Editing an Antibody Fv Against a Sigma-70 Region 4 Protein

The target is an RNA polymerase sigma-70 region 4 domain-containing protein from a Nitrospirota bacterium.

Target sequence: MEEYKVFSEEEEEIYDREIYILMGKIKDGMHIDEACREISTDDPEMKQIIEDDILKIIIANLHYQQGMSLEDVAKELDIELQRVKETQKIMLEDVMHTLNEEGINGSSSGMTH

Starting Fv, numbered sequentially along each chain: VH: QVQLVQSGAEVKKPGASVKVSCKASGYIFNFSSLHWVRQAPGQGLEWIGKIILLFNRTHFNQKFEDRATLTVDRSTSTVYMELSSLRSEDTAVYYCAKQFFDGLDYWGQGTTVTVSS VL: DIQMTQSPSSLSASVGDRVTITCRTSGNIDGWLAWYQQKPGKAPKLLIYNANKLEDAVPSRFSGSGSGTDYTLTISSLQPEDFATYYCQHGIYRPWTFGGGTKVEIK

This is the structural model for those sequences.
Amino acid sequence: MEEYKVFSEEEEEIYDREIYILMGKIKDGMHIDEACREISTDDPEMKQIIEDDILKIIIANLHYQQGMSLEDVAKELDIELQRVKETQKIMLEDVMHTLNEEGINGSSSGMTH
Amino acid sequence: QVQLVQSGAEVKKPGASVKVSCKASGYIFNFSSLHWVRQAPGQGLEWIGKIILLFNRTHFNQKFEDRATLTVDRSTSTVYMELSSLRSEDTAVYYCAKQFFDGLDYWGQGTTVTVSS
Amino acid sequence: DIQMTQSPSSLSASVGDRVTITCRTSGNIDGWLAWYQQKPGKAPKLLIYNANKLEDAVPSRFSGSGSGTDYTLTISSLQPEDFATYYCQHGIYRPWTFGGGTKVEIK
């Protein structure tokens, strides 16, 4: 796994704005891939992060919040089910990684707890 | 059966800090966002900020950015909001609320924070 | 910041009346607007999201409309339980902002 980019405050504002624009386009019926081609940032790393995150947001909303099946999410977006499943797997792995880091390992052994 | 249960009322002196908890249940906590909104007596609603659990990020209203802190304990599905350097105008009911698209579909019961000399 | 201007700030109406509350925004929010009902001593309750989507279990007498910078909440036939304060809110830009509220009172 590559090291993720730490956004500056200005970059974070650009990221947020692009996500909202994408959500609006998709809400209005544009295909997710077409919407992503219209991302305006010149930073290829930021563009890739935005593309990866938009599908995670859609899965969180439709599947986890509303109970829509992954099959129906794929149908709604007109994309392959495997792509939705792969993104869900990444979302679950990301959460597991966060929980493991919060669990703090004993290899920090200088601890005074 | 979504529930957001907040900690109890607080009385504080100017200059102190307050930490309010919000325990979530009945939905998938780690893929959601939780917001904090306050309401001063007889006033409208004011957005403080949110924690985006899906991406482990926080956003704040600029007004509060230097005094507000959001933290989470994922093992207990609990978010904490801490507001420091309290003033009398911070007297309000503080709500946590769950995001649903562009709105907030479930709200905690509210936590009254009173700041008085 | 997006300013949310609600009007009227208060109104008096009778049971059965059609009530219209408006929310004007200082910039285009592309329909990313929610409406809330709040009764004294209670948390706000979501009525409408995405400008015109009715939240689950909200009575069909409530409806939302509008686009761009102009949005409307309509109660087609006011009921006794509808006397409350109503807020609009946008959820697209940071910070999220609320309108000043509209208090609906019994005539």

All structures and binding effects here are model predictions, and experiments might show something different.

The first mutant, VH F31W + VH F55R, is predicted to be severely damaging. In the parent sequence, VH Phe31 rests against target Tyr64, Met91, Leu92 and Val95, while VH Phe55 lies on target Asp53, Lys56 and Ile57. The mutant cannot be placed reliably on the target. Tryptophan may be too bulky or arginine too polar, but their effects cannot be separated.

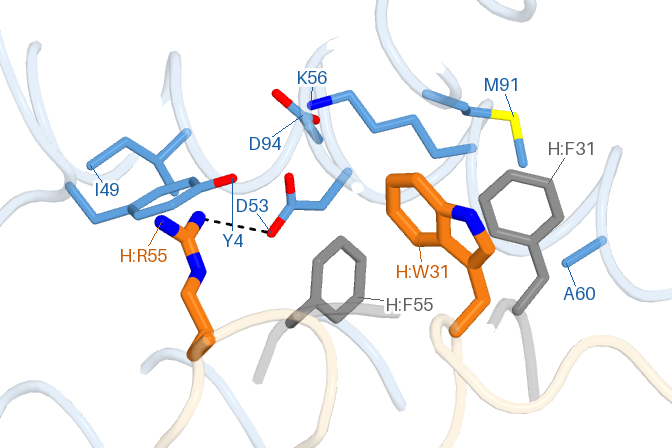
VH F31W + VH F55R near target Asp53, Lys56 and Met91, with old side chains in gray, new ones in orange and target residues in blue. These views use one predicted model apiece and draw its polar contacts as dashes; the description keeps to bonds found in a majority of the models.

On its own, VH F55V is predicted to diminish binding sharply. Again no dependable pose emerges. Valine is hydrophobic but short, and it probably cannot replace the broad ring that spans target Asp53, Lys56 and Ile57.

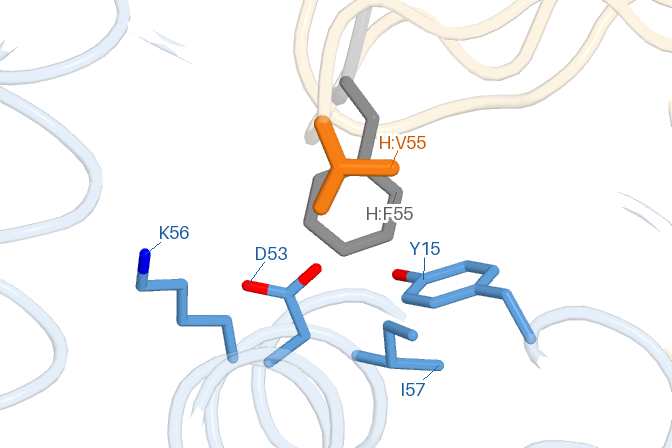
VH F55V with target Tyr15, Asp53, Lys56 and Ile57.

The CDR-L3 mutant VL Y93N + VL R94Y is predicted to bind more weakly. Position 93 only grazes target Tyr20 with either side chain. The new VL Tyr94 lies against target Asp16 but cannot form arginine's salt bridge, and VL Ile92 loses its packing on target Tyr20. The missing charge pair is a plausible cause.

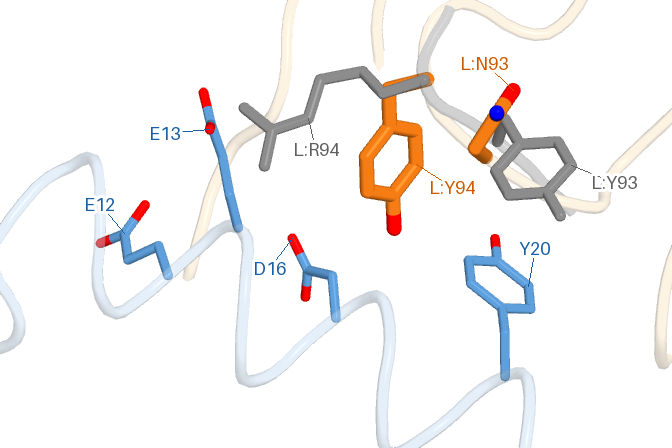
VL Y93N + VL R94Y with target Glu12, Glu13, Asp16 and Tyr20.

VL D30Q is predicted to be tolerated, and the parent sequence is kept. The aspartate in CDR-L1 skims target Lys27, and glutamine brushes Tyr20, Gly24 and Lys27 just as lightly, so little seems to be gained or lost.

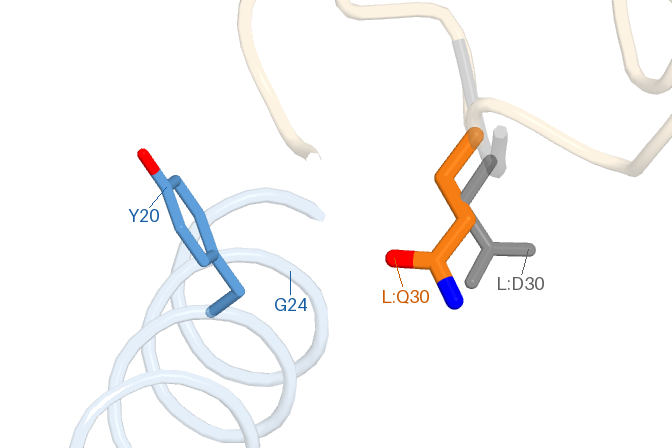
VL D30Q with target Tyr20 and Gly24.

A large loss of binding is predicted for VH R57H + VL G91A. In the parent sequence, VH Arg57 packs against target Glu12 and Tyr15 and forms a salt bridge with Glu12, while VL Gly91 has little contact with target Tyr20. The mutant has no reliable pose. Histidine lacks arginine's reach and steady charge, although the added alanine methyl could also be responsible.

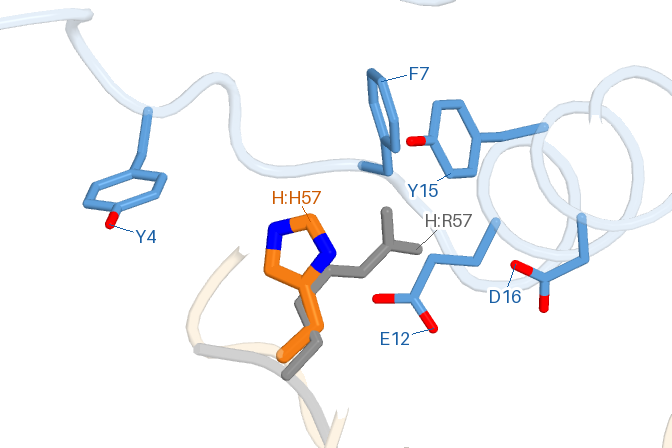
VH R57H with target Glu12, Tyr15 and Asp16.

VH K98T + VL I92V is predicted to diminish binding. Threonine gives up the lysine's hydrogen bond to target Gln65, and valine loosens the packing on target Tyr20. The salt bridges of VH Arg57 and VL Arg94 also disappear. New contacts, including VH Phe101 against target Met23 and Lys27, apparently do not compensate.

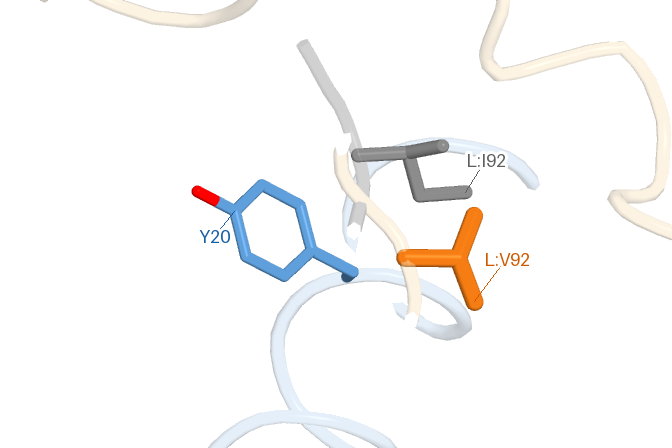
VL I92V with target Tyr20.

VH I28D + VL D30N is predicted to boost binding. VH Asp28 lies against target Tyr64 as isoleucine did, and VL Asn30 turns a glancing contact with target Lys27 into a hydrogen bond involving the backbone. This bond may outweigh the packing lost between VH Leu54 and target Ile57 and between VL Asn50 and target Lys27, though neither edit is tested alone. The mutant becomes the parent sequence.

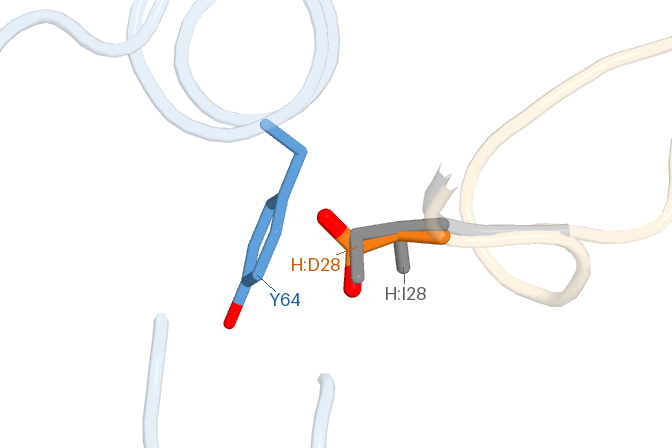
VH I28D with target Tyr64.

With VH N30L + VL R94K, the Fv is predicted to bind more weakly. Leucine keeps the contact with target Val95 and adds Leu99. However, VL Arg94 in this parent sequence pairs with both target Glu12 and Asp16, whereas lysine holds only Glu12. Arginine's broad guanidinium group may be better at bridging two carboxylates.

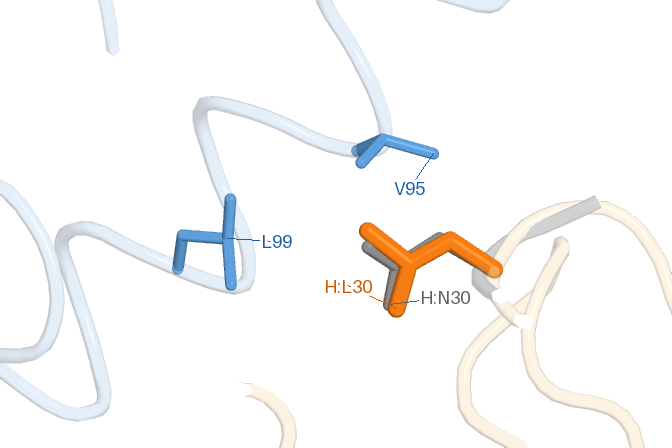
VH N30L with target Val95 and Leu99.

The mutant VH R57T + VL W32Y is predicted to be highly damaging. VH Arg57, which now lies on target Tyr15 and pairs with Asp16, gives way to a threonine with no stable contact. VL Trp32 covers target Tyr20, Met23, Gly24 and Lys27, but tyrosine packs only on Gly24, despite hydrogen bonding to the backbone of Tyr20 and Gly24. The bond from VL Asn30 to target Lys27 is lost too. Either edit could account for the decline.

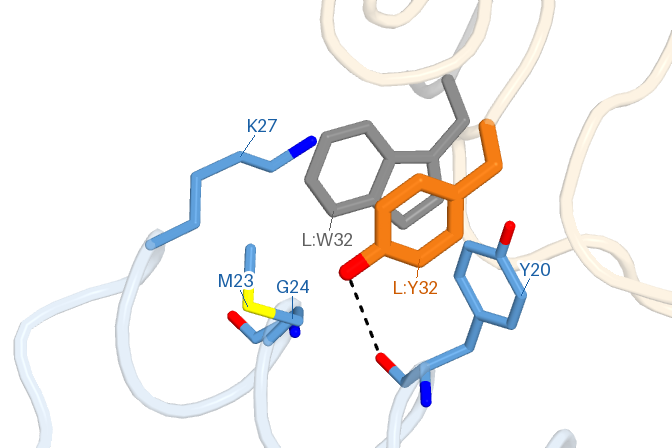
VL W32Y with target Tyr20, Met23, Gly24 and Lys27.

VH Q99Y + VL Y93L is predicted to leave binding about unchanged, so the parent sequence stays. VH Tyr99 gains packing and a hydrogen bond at target Asn61, while VH Phe100 slips off target Gln65. At VL position 93, contacts with target Ile19, Tyr20 and Met23 become contacts with Asp16 and Tyr20. Gains and losses may cancel.

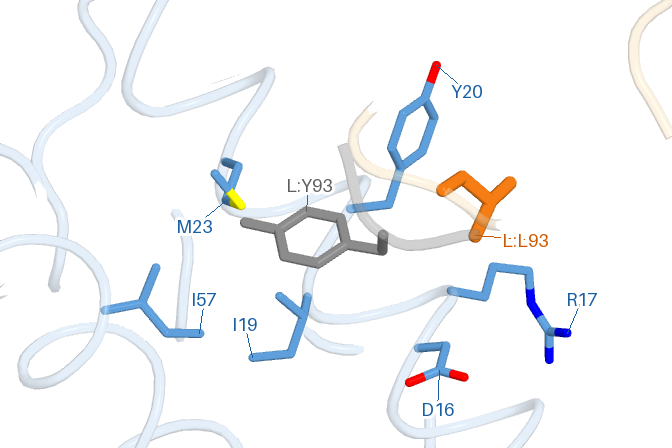
VL Y93L with target Asp16, Ile19, Tyr20 and Met23.

The CDR-H3 edit VH F101W is predicted to be advantageous. Phenylalanine packs against target Asn61, Leu62 and Gln66. Tryptophan keeps the first two, reaches Met23, and forms a hydrogen bond to Gln66 and a backbone hydrogen bond with Asn61. Its larger ring and NH donor appear to suit this partly polar site. Further hydrogen bonds link VH His59 to target Asp16 and VH Gln99, through the backbone, to target Gln65. This mutant becomes the parent sequence.

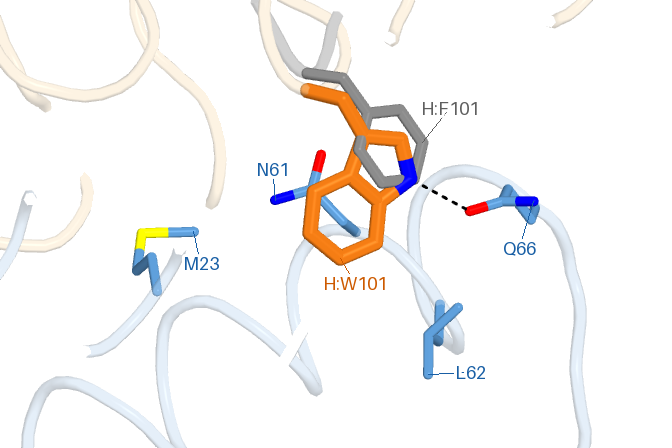
VH F101W with target Met23, Asn61, Leu62 and Gln66.

VH N30R + VH F31E is predicted to bind far more weakly. The parent residues both touch target Val95, and VH Phe31 also covers target Tyr64, Met91 and Leu92. The mutant has no trustworthy pose, probably because two charged side chains are a poor match for this hydrophobic patch.

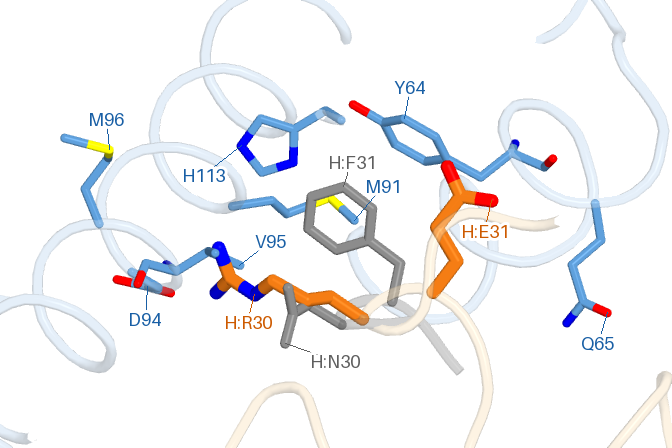
VH N30R + VH F31E, laid onto the earlier design's pose, with target Tyr64, Met91 and Val95.

In CDR-H2, VH L54S + VH F55I is predicted to diminish binding greatly. VH Leu54 normally rests on target Lys56 beside VH Phe55, and this mutant also cannot be positioned with confidence. Serine may contribute, but arginine, valine and isoleucine at position 55 all accompany large losses, which suggests that the aromatic ring matters.

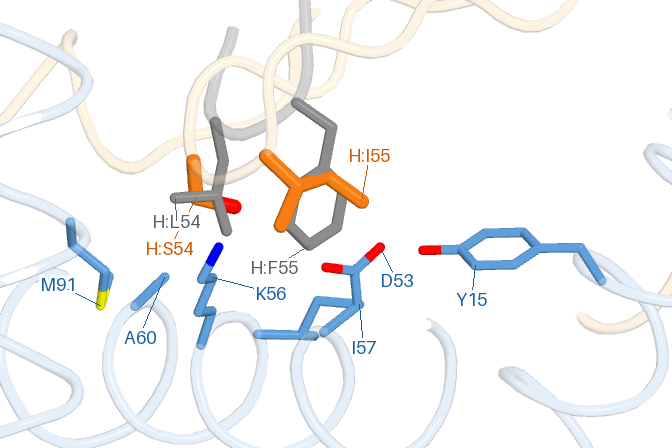
VH L54S + VH F55I with target Asp53, Lys56 and Ile57.

VH H59F + VL Y93R is predicted to be damaging. Phenylalanine packs against target Glu12, Tyr15 and Asp16 but cannot keep histidine's hydrogen bond to Asp16. VL Tyr93, now seated on target Asp16, Ile19 and Ile57, is replaced by an arginine that makes only faint contact. VH Lys50 takes over the Asp16 salt bridge from VH Arg57, and CDR-L1 loses its backbone hydrogen bonds with target Tyr20 and Lys27. The rearranged interface seems to lose more than it gains.

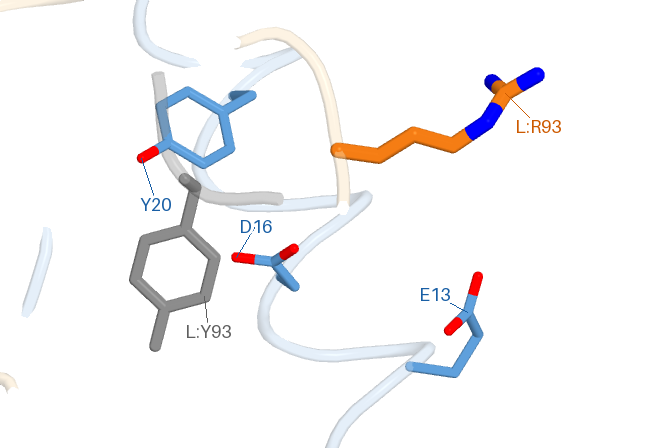
VL Y93R, with the old binder laid onto the new pose, near target Glu13, Asp16 and Tyr20.

VH N30L alone is predicted to be tolerated, and it is not carried forward. Leucine extends the contact from target Val95 to Leu99 and Met111 without a clear benefit. This points to VL R94K as the likelier cause of the earlier paired loss, although the parent sequence has changed since then.

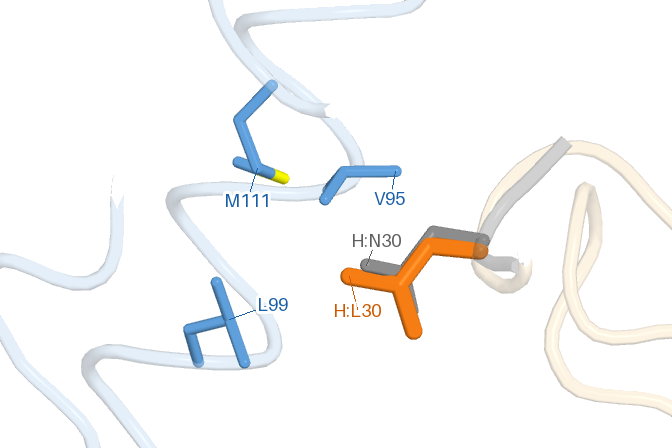
VH N30L with target Val95, Leu99 and Met111.

For VH Q99Y alone, the Fv is predicted to bind more weakly. The backbone hydrogen bond with target Gln65 is lost, and tyrosine only skirts target Met23, Asn61 and Gln65. Both VH Arg57 and VH His59 lose their bonds to target Asp16. The same edit was tolerated alongside VL Y93L when VH position 101 was phenylalanine, so its effect seems to depend on context, perhaps because VH Trp101 now engages target Asn61.

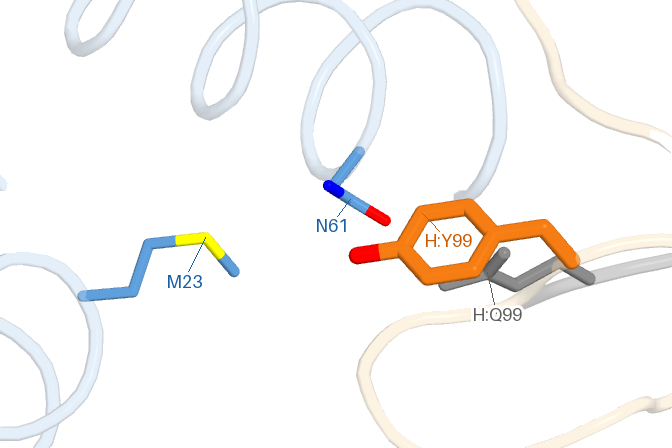
VH Q99Y with target Met23 and Asn61.

VH N56M + VL Y93E is predicted to be strongly damaging. Methionine firms up a slight contact with target Thr98. Glutamate forms a salt bridge with target Arg17 but abandons tyrosine's packing on Asp16, Ile19 and Ile57, and target Tyr20 loses contacts with VL Ile29 and VL His90. A negative charge may be unwelcome near this acidic stretch of helix, though the methionine cannot be ruled out.

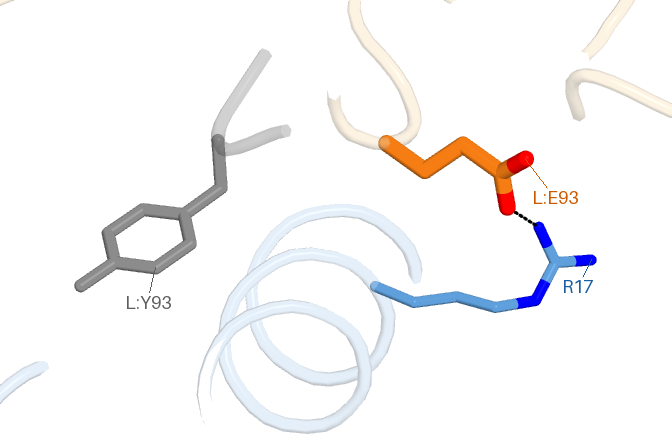
VL Y93E, with the old binder laid onto the new pose, near target Arg17.

The best design is VH I28D + VH F101W + VL D30N. It has a confidently modelled interface and is predicted to bind much more tightly than the starting Fv.

Final sequence: VH: QVQLVQSGAEVKKPGASVKVSCKASGYDFNFSSLHWVRQAPGQGLEWIGKIILLFNRTHFNQKFEDRATLTVDRSTSTVYMELSSLRSEDTAVYYCAKQFWDGLDYWGQGTTVTVSS VL: DIQMTQSPSSLSASVGDRVTITCRTSGNINGWLAWYQQKPGKAPKLLIYNANKLEDAVPSRFSGSGSGTDYTLTISSLQPEDFATYYCQHGIYRPWTFGGGTKVEIK

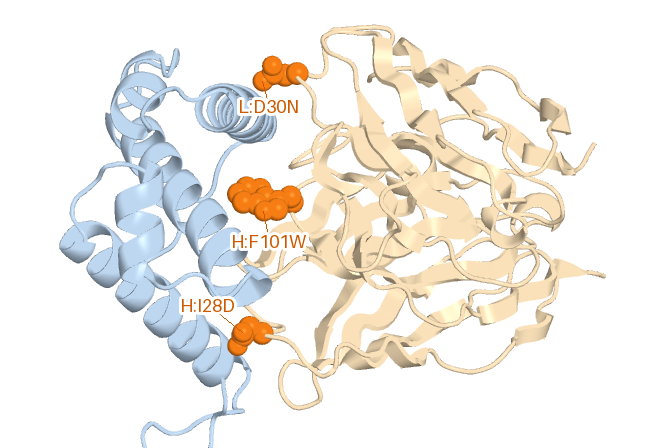
The final complex, with the target in pale blue, the binder in pale orange and the side chains that differ from the start as orange spheres.

Against this target, the predictions favor aromatic side chains on its helical surfaces. The clearest cases are VH Phe55 over target Asp53, Lys56 and Ile57, and VH Trp101 against target Met23, Asn61 and Leu62. Evidence from paired edits also supports keeping VH Phe31 on the patch around target Met91 and Val95, and VL Trp32 and VL Ile92 around target Tyr20.

The acidic stretch from target Glu12 to Asp16 appears to want long, positive side chains at VH Arg57 and VL Arg94, with a hydrogen bond from VH His59. Target Gln65 is served by polar VH Lys98 and VH Gln99, and the pairing of VH Asp28 with VL Asn30 is favored at target Tyr64 and Lys27. The predictions argue against shrinking the aromatic anchors, replacing the two arginines, or putting charge at VH position 31 or VL position 93. Extra hydrophobic contact, as at VH position 30, does not by itself improve predicted binding.